The target is the effector subunit of the alkene monooxygenase system from Xanthobacter autotrophicus, and the binder is a nanobody.

Target sequence: MSNATVDDMDENLVGPVIRAGDLADAVIDAVIADNPGKEVHVIERGDYVRIHTDRDCRLTRASIEQALGRSFVLAAIEAEMSSFKGRMSSSDSEMRWYYKS

Starting nanobody, numbered sequentially along the chain: EVQLVESGGGLVQAGGSLRLFCAASGFTFDPRLMAWLRQAPGKRREWVAYITSSGRAYYADSVRDRFTISRDNAKNTVSLQMNSLKPEDTAIYFCAASEGSFSLSLDHLSNIEHWGQGTQVTVSS

In silico complex, binder last:
């Protein structure tokens, strides 16, 4: 680990990096809904969008289906997700990125 | 260069309505976020409403059910319909937009890339 002050702030943000497009826009809306009270950071770099929150970023199938207006298999996000920050867990109903110190 | 120009501000009696418009130009891509913020005299700038590129709108609690944000991506415009205006709505209203990067929560909106100069709204009691 590098300098603790800078790395602690960078290490605290977690979440996916998803190819820009309709799916990424839907994930932004879903993450806003699924992480109440948290600031959602959206950073576009080239063809990809970083969608990060502090320490714990939750994304539910219900919210992304609402944002897309159609049914959606949550695992399909991984095809458009180039990387992520933090650790990841997933199930049929939610994906979660989290910081582990 | 990106430019945002607000219009539609003015003086209105309490209970009245105004519609603000923001004309945007110079974007390379449709903005991912467009927003209205306001700043009352002696107060911090606060967010009022924002709308994402998918068309989903979000509102501060103080204006929910009274204000409506709309965007027209083909014209790069955003508007704010303000109904049932109160003296506490008196402020300079700013249009803001980001092509790709921003930070937001239900209480806060920051790191917005572009801002207009603002339009004054005054609501008389």
């Amino acid at each position: 680990m590098s300098n603790a002050t800078v790395d602690d702030m960078d290490e605290n943000l977690v979440g996916p990096v998803i190819r820009a497009g309709d799916l990424a826009d839907a994930v932004i809306d879903a993450v806003i809904a699924d992480n109440p009270g948290k600031e959602v950071h959206v950073i576009e770099r080239g063809d990809y969008v970083r969608i990060h929150t502090d320490r714990d970023c939750r994304l539910t199938r219900a919210s992304i289906e609402q944002a897309l207006g159609r049914s959606f298999v949550l695992a399909a996000i991984e095809a458009e997700m180039s990387s992520f920050k933090g650790r990841m867990s997933s199930s049929d109903s939610e994906m979660r990125w989290y910081y582990k110190s | 260069e990106v430019q945002l120009v607000e219009s539609g501000g003015g003086l209105v009696q309490a209970g009245g309505s105004l519609r603000l418009f923001c004309a945007a130009s110079g974007f390379t891509f449709d903005p991912r976020l467009m927003a209205w913020l306001r700043q009352a005299p002696g107060k911090r700038r606060e967010w009022v409403a924002y709308i994402t590129s998918s068309g989903r709108a979000y509102y501060a609690d103080s204006v929910r059910d009274r204000f409506t944000i709309s965007r027209d991506n083909a014209k790069n415009t955003v508007s704010l319909q303000m109904n049932s205006l109160k003296p506490e709505d008196t402020a300079i209203y700013f249009c803001a937009a980001s092509e790709g990067s921003f930070s937001l929560s239900l209480d806060h909106l920051s790191n917005i890339e572009h801002w207009g100069q603002g339009t004054q709204v005054t609501v008389s009691s």

The site combines a target helix carrying acidic D22, D25 and D29 and nonpolar I28 and I32 with a strand running from E39 to E44. The starting nanobody meets the helix mainly through CDR2 and pairs its CDR3 backbone with the strand, while its CDR1 residue R32 forms salt bridges to target D25 and E44. All structures and binding outcomes here are computed, not measured.

## Mutant 1

Consider L104V + L106R, which is predicted to improve binding greatly. In CDR3, V104 keeps the leucine's packing against target I32 and its backbone hydrogen bond with V40. R106 adds a hydrogen bond to the backbone of target A33, where leucine had no stable contact. Either substitution could supply the gain, and both enter the running best.

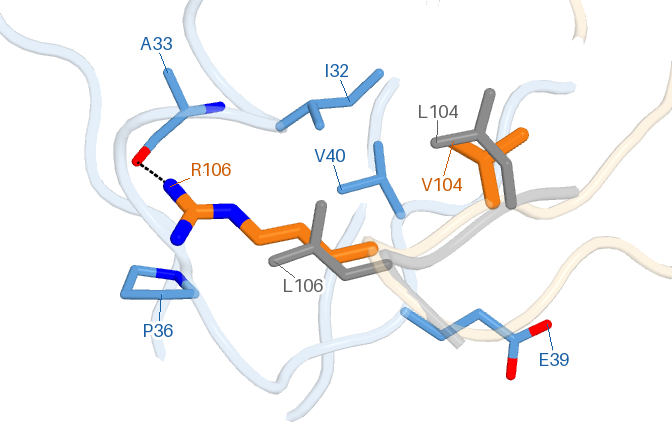
L104V + L106R near target I32, A33 and V40, with old side chains gray, new ones orange and target residues blue. The close-ups each come from a single predicted structure, whose polar contacts are dashed; a bond that most other predictions lack is treated as absent in the text.

## Mutant 2

Against the target, the E99R + F102Y form probably performs worse than the running best in the prediction, and is set aside. R99 turns a marginal contact with target E44 into a salt bridge, and Y102 holds target V42 as phenylalanine did. However, binder S53 and S110 lose hydrogen bonds to target D25 and E39, which may outweigh the new charge pair.

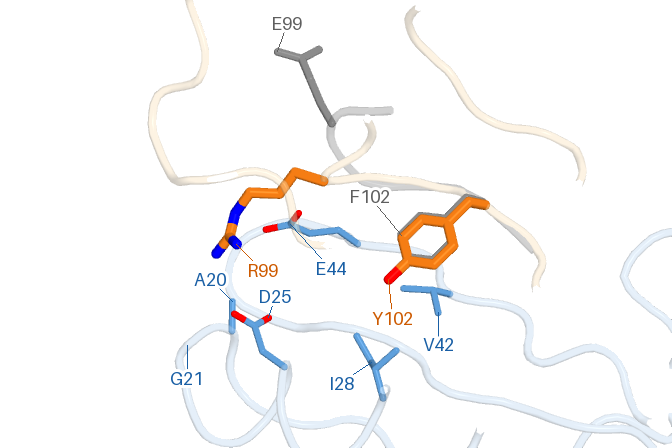
E99R + F102Y near target I28, V42 and E44.

## Mutant 3

S101P + R106A is expected to weaken the complex severely, and the model cannot place the binder reliably. Alanine cannot make arginine's hydrogen bond to target A33. Binder S101 only grazes the target strand, but proline there could distort the adjacent backbone pairing.

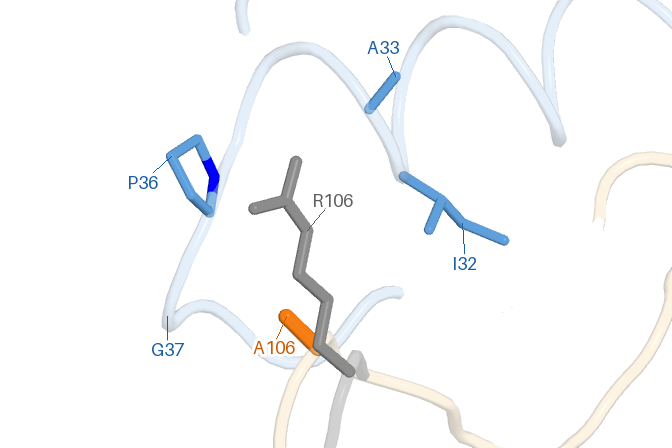
R106A near target I32 and A33.

## Mutant 4

Carrying T52H + S103R + R106M, the binder is predicted to attach more firmly, and this becomes the running best. In CDR2, T52 hardly reached target D29, whereas H52 hydrogen-bonds to it and packs against D25 and I28. R103 still lies against target E39 and H41, without serine's hydrogen bond, and M106 trades the bond to target A33 for packing on I32. Binder Y50 also engages target D29 and I32. Fuller coverage of the helix may explain the gain, though no substitution is tested alone.

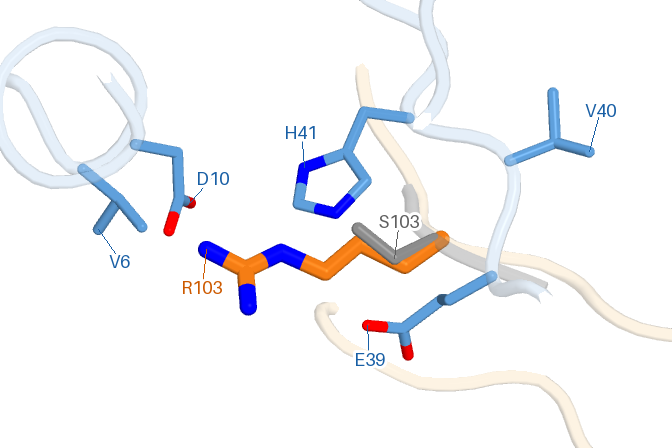
S103R near target E39 and H41.

## Mutant 5

The Y50V + H52R variant's predicted grip is far looser than before, with no dependable binding pose. Binder Y50 and H52 both hydrogen-bond to target D29, and between them cover I28 and I32. Valine lacks tyrosine's reach and hydroxyl, and arginine may fit poorly where a compact ring sat.

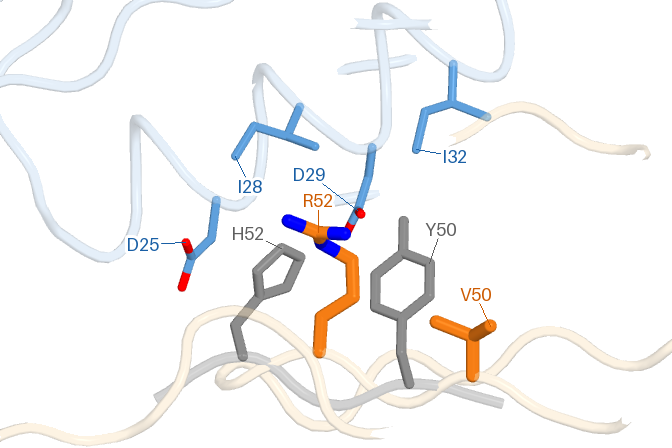
Y50V + H52R near target D25, I28, D29 and I32.

## Mutant 6

Consider R32N + Y50W, which greatly worsens modelled binding. N32 hydrogen-bonds to target E44 but, being neutral, cannot replace the salt bridges to D25 and E44. W50 rests on target I28 in place of tyrosine's contacts with D29 and I32, and binder H52 leaves the helix for target E44. Both lost charge and a rearranged CDR2 plausibly contribute.

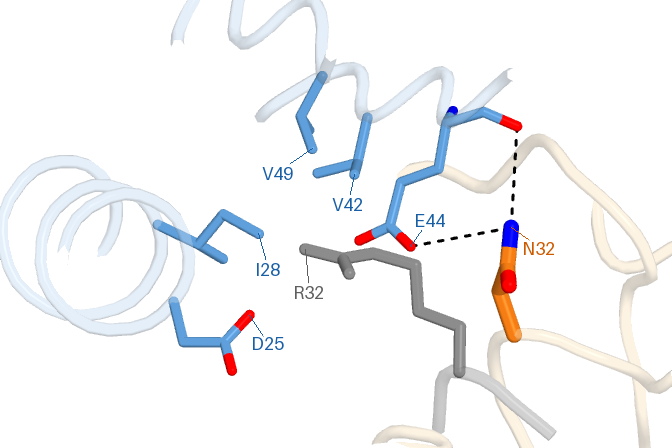
R32N near target D25, E44 and V49.

## Mutant 7

The H52A + S54H + R56V form is computed to perform far worse than the running best, and its placement is uncertain. The substitutions remove the H52 ring, the S54 hydroxyl that bonds to target D25, and the long R56 side chain. That arginine forms a salt bridge with target D22, bonds to the A67 backbone and packs against D25, A26 and L68, a span valine is unlikely to cover.

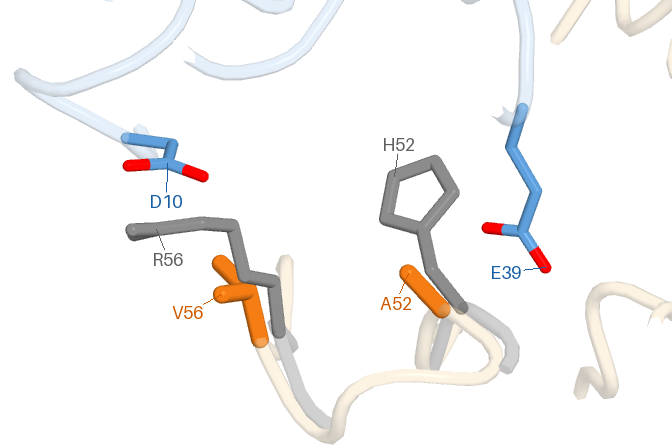
H52A + R56V with target D10 and E39, the old binder overlaid on the new pose.

## Mutant 8

R56L + F102W is expected to weaken the complex sharply, leaving no convincing pose. Leucine cannot reproduce arginine's polar contacts with target D22 and A67. Tryptophan may also be too bulky where binder F102 pairs with and packs against target V42.

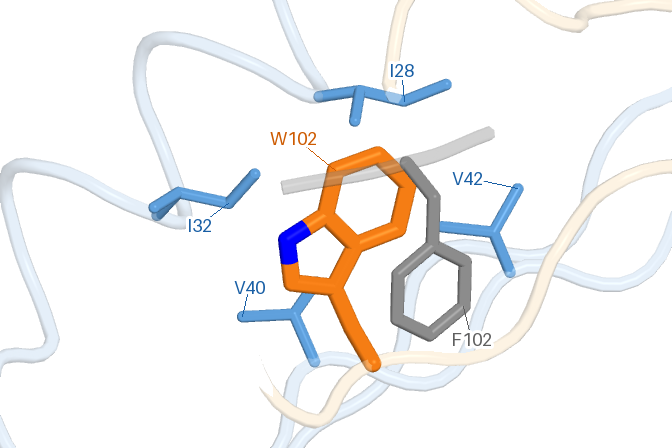
F102W near target I28 and V42, the old binder overlaid on the new pose.

## Mutant 9

With H52R + V104L, the binder is predicted to attach much less firmly. Both side chains grow where the running best already touches the target helix, H52 at D25, I28 and D29 and V104 at I32. Crowding is possible, but the modelled complex is too uncertain to show it.

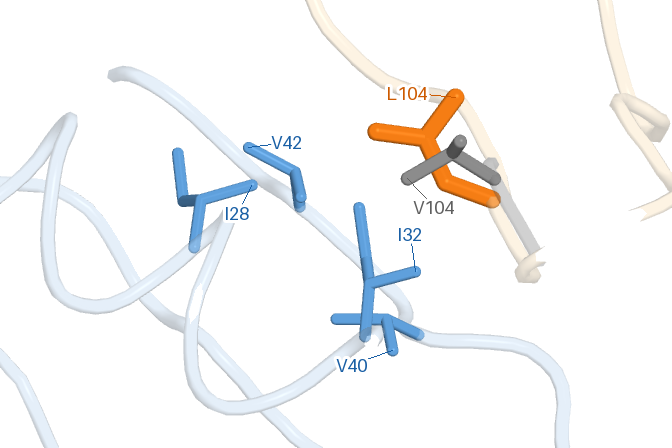
V104L near target I32 and V40.

## Mutant 10

The S54R + G100R + S110H variant's modelled grip is far looser. R54 exchanges serine's hydrogen bond to target D25 for bonds to the A67 and L68 backbone. R100 replaces glycine's backbone bond to target E44 with a salt bridge, while H110 keeps a bond to target E39. The pose shifts, binder R32 loses both salt bridges, and binder D30 approaches the like-charged target D25. These costs seem to exceed the gains.

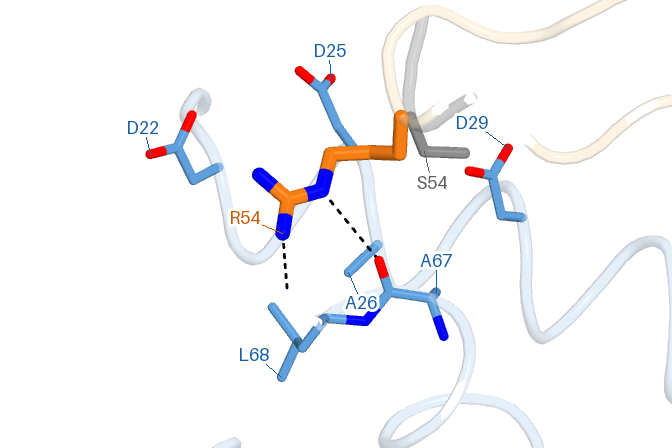
S54R near target D25, A67 and L68, the old binder overlaid on the new pose.

## Mutant 11

Consider H52R + R103S + V104L, which is predicted to worsen binding greatly. R52 forms salt bridges with target D25 and D29, S103 regains its bond to target H41, and L104 keeps valine's contacts. Yet binder Y50 loses its hold on target D29 and I32, suggesting that arginine gains its contacts at a neighbor's expense.

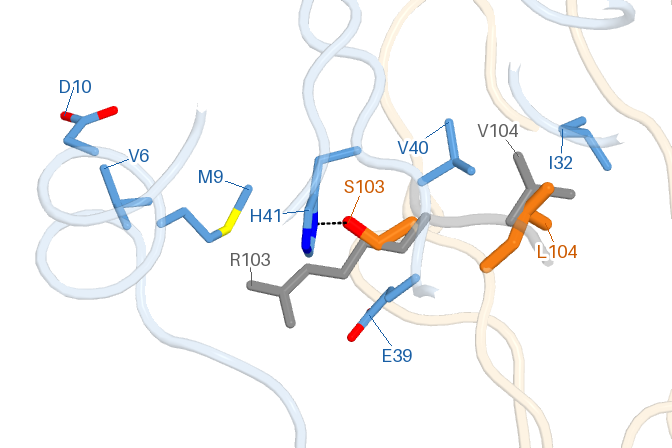
R103S + V104L near target I32, E39, V40 and H41.

## Mutant 12

Against the target, the H52R + F102Y + V104L form is computed to perform far worse. R52 again pairs with target D25 and D29, Y102 adds a hydrogen bond to target E44, and L104 contacts the same residues as valine. Binder Y50 again loses its helix contacts, and binder R32 loses its bridge to target D25, perhaps because the two arginines compete.

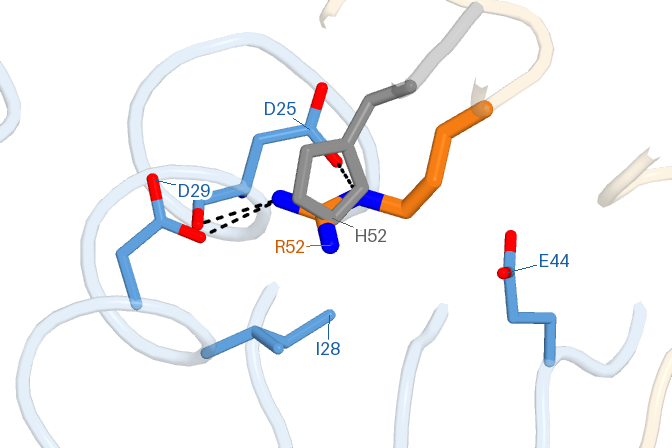
H52R near target D25, I28 and D29.

## Mutant 13

S53Y + S101Y + H108E is expected to weaken the complex greatly, and no reliable pose emerges. Large rings replace binder serines that brush target D25 and pack against I43. Glutamate replaces a histidine that hydrogen-bonds to target E39, so both crowding and charge repulsion are plausible.

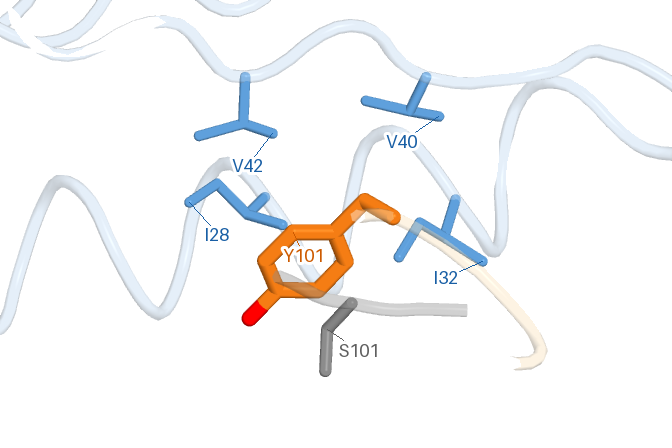
S101Y with target I28, I32, V40 and V42, the old binder overlaid on the new pose.

## Mutant 14

Carrying H52N + R56K, the binder is predicted to hold on much less firmly. N52 bonds to target D25 but gives up histidine's contacts with I28 and D29. K56 retains only the packing on target D25 from arginine's broad network, and binder Y50 loses its helix contacts. Preserving polarity and charge appears insufficient here.

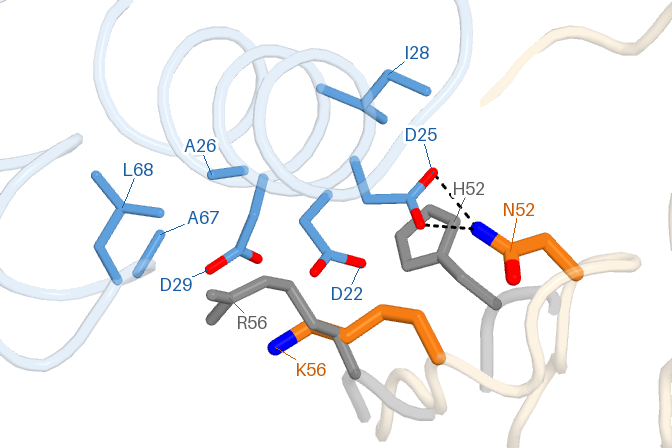
H52N + R56K near target D22, D25, D29 and L68.

## Mutant 15

The Y58F + F102M variant's computed grip is much looser than before. Binder Y58 packs against target D29 and I32, whereas F58 makes no lasting contact, hinting that the hydroxyl helps seat the ring. M102 preserves the contacts with target V42. Elsewhere, binder R32 loses its bridge to target D25, and binder Y50 its packing on target I32.

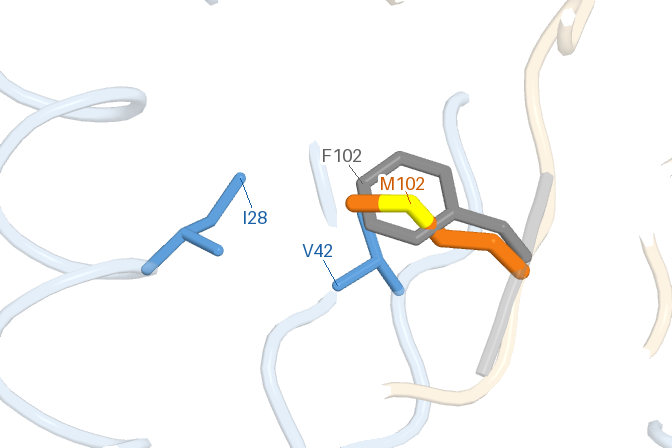
F102M near target I28 and V42.

## Mutant 16

Consider H52K + R103H, which sharply worsens predicted binding. K52 forms salt bridges with target D25 and D29, and H103 adds hydrogen bonds to target D7 and H41. Meanwhile, binder R32 and Y50 lose their bonds to target D25 and D29. Like arginine, lysine at binder position 52 may draw away acids that already have partners.

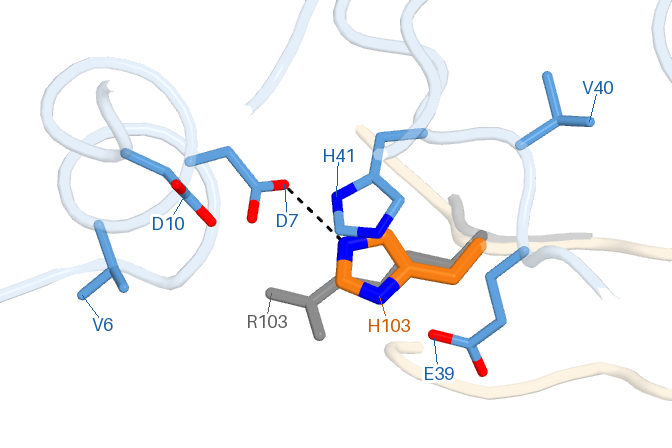
R103H near target D7, E39 and H41.

## Mutant 17

The G100L + V104W form is modelled as far worse than the running best. L100 loses glycine's backbone bond and scarcely meets target E44, while W104 keeps the contacts with target I32 and V40. Binder R32 loses both salt bridges, as in the mutant containing G100R, suggesting that a large side chain at position 100 displaces it.

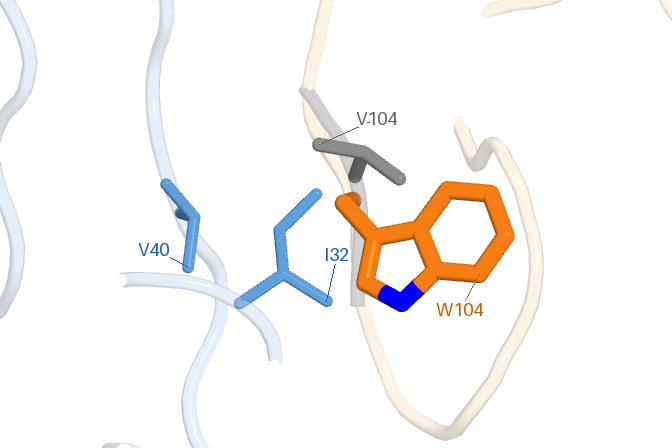
V104W near target I32 and V40.

## Mutant 18

F102Y + M106R is expected to strengthen the complex, and both substitutions join the running best. Y102 keeps phenylalanine's backbone bond and packing with target V42. R106 only skims target I32 and A33, where methionine packed against I32, and binder S101 stops packing on target I43. These contacts do not explain the gain.

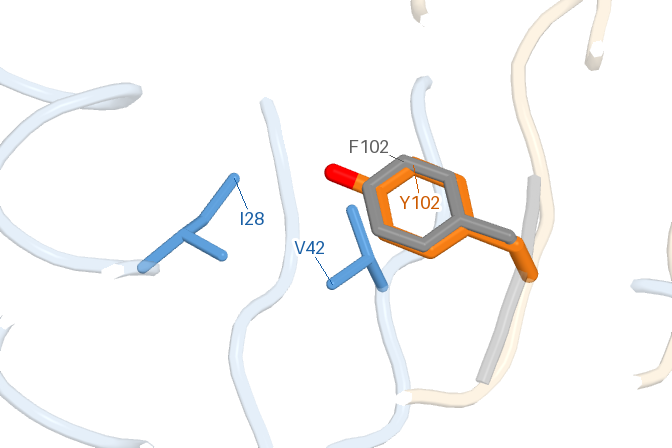
F102Y near target I28 and V42.

## Mutant 19

With S54N + R56K, the binder is predicted to attach far less firmly. N54 keeps serine's hydrogen bond to target D25, but K56 loses target D22, A26, A67 and L68. Binder R32 also loses its bridge to target E44, and binder Y50 its bond to target D29. Lysine again seems a poor substitute for arginine's broad, flat guanidinium group.

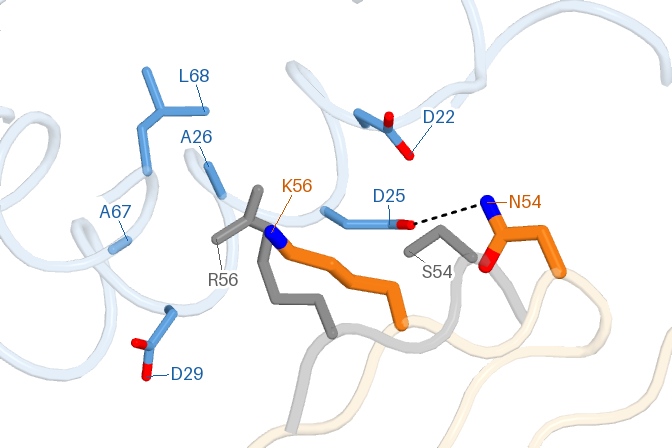
S54N + R56K near target D22, D25, A67 and L68.

## What the target favors

The best design is mutant 18, which carries T52H + F102Y + S103R + L104V + L106R relative to the start. It is predicted to bind far better than the starting nanobody, with a confidently modelled interface.

Final sequence: EVQLVESGGGLVQAGGSLRLFCAASGFTFDPRLMAWLRQAPGKRREWVAYIHSSGRAYYADSVRDRFTISRDNAKNTVSLQMNSLKPEDTAIYFCAASEGSYRVSRDHLSNIEHWGQGTQVTVSS

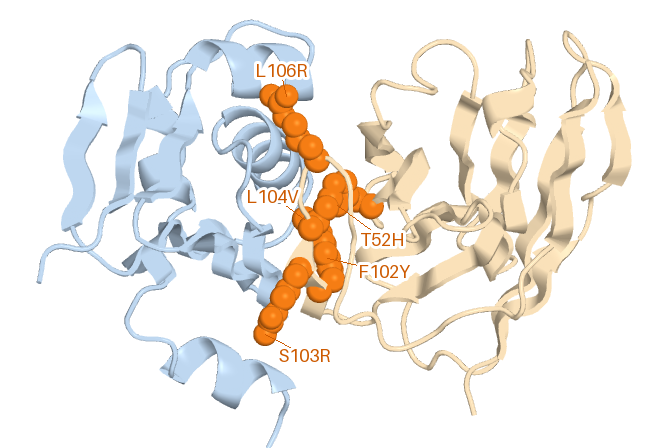
The final complex, with the target pale blue, the binder pale orange and side chains that differ from the start as orange spheres.

Along the helix, the predictions favor arginine at binder position 32 to bridge target D25 and E44, and at 56 to reach target D22 and A67. Binder Y50, H52 and Y58 supply polar rings that together cover target I28, D29 and I32, while small S54 bonds to target D25.

Along the strand, they favor backbone pairing from binder G100, an aromatic residue at 102 and compact V104 to target E44, V42 and V40, respectively. Binder R103, H108 and S110 give target E39 a positive charge and hydrogen-bond partners. Arginine and methionine both appear at binder position 106 in improved designs.

The predictions disfavor mutants with arginine or lysine at 52, replacements for R32, Y50, R56 or Y58, bulk at 100, proline or tyrosine at 101, or an acid at 108. These substitutions all come alongside others, so individual blame remains an inference. The recurring pattern is that new salt bridges to this acidic site do not improve predicted binding when the existing contacts of binder R32 and Y50 are lost.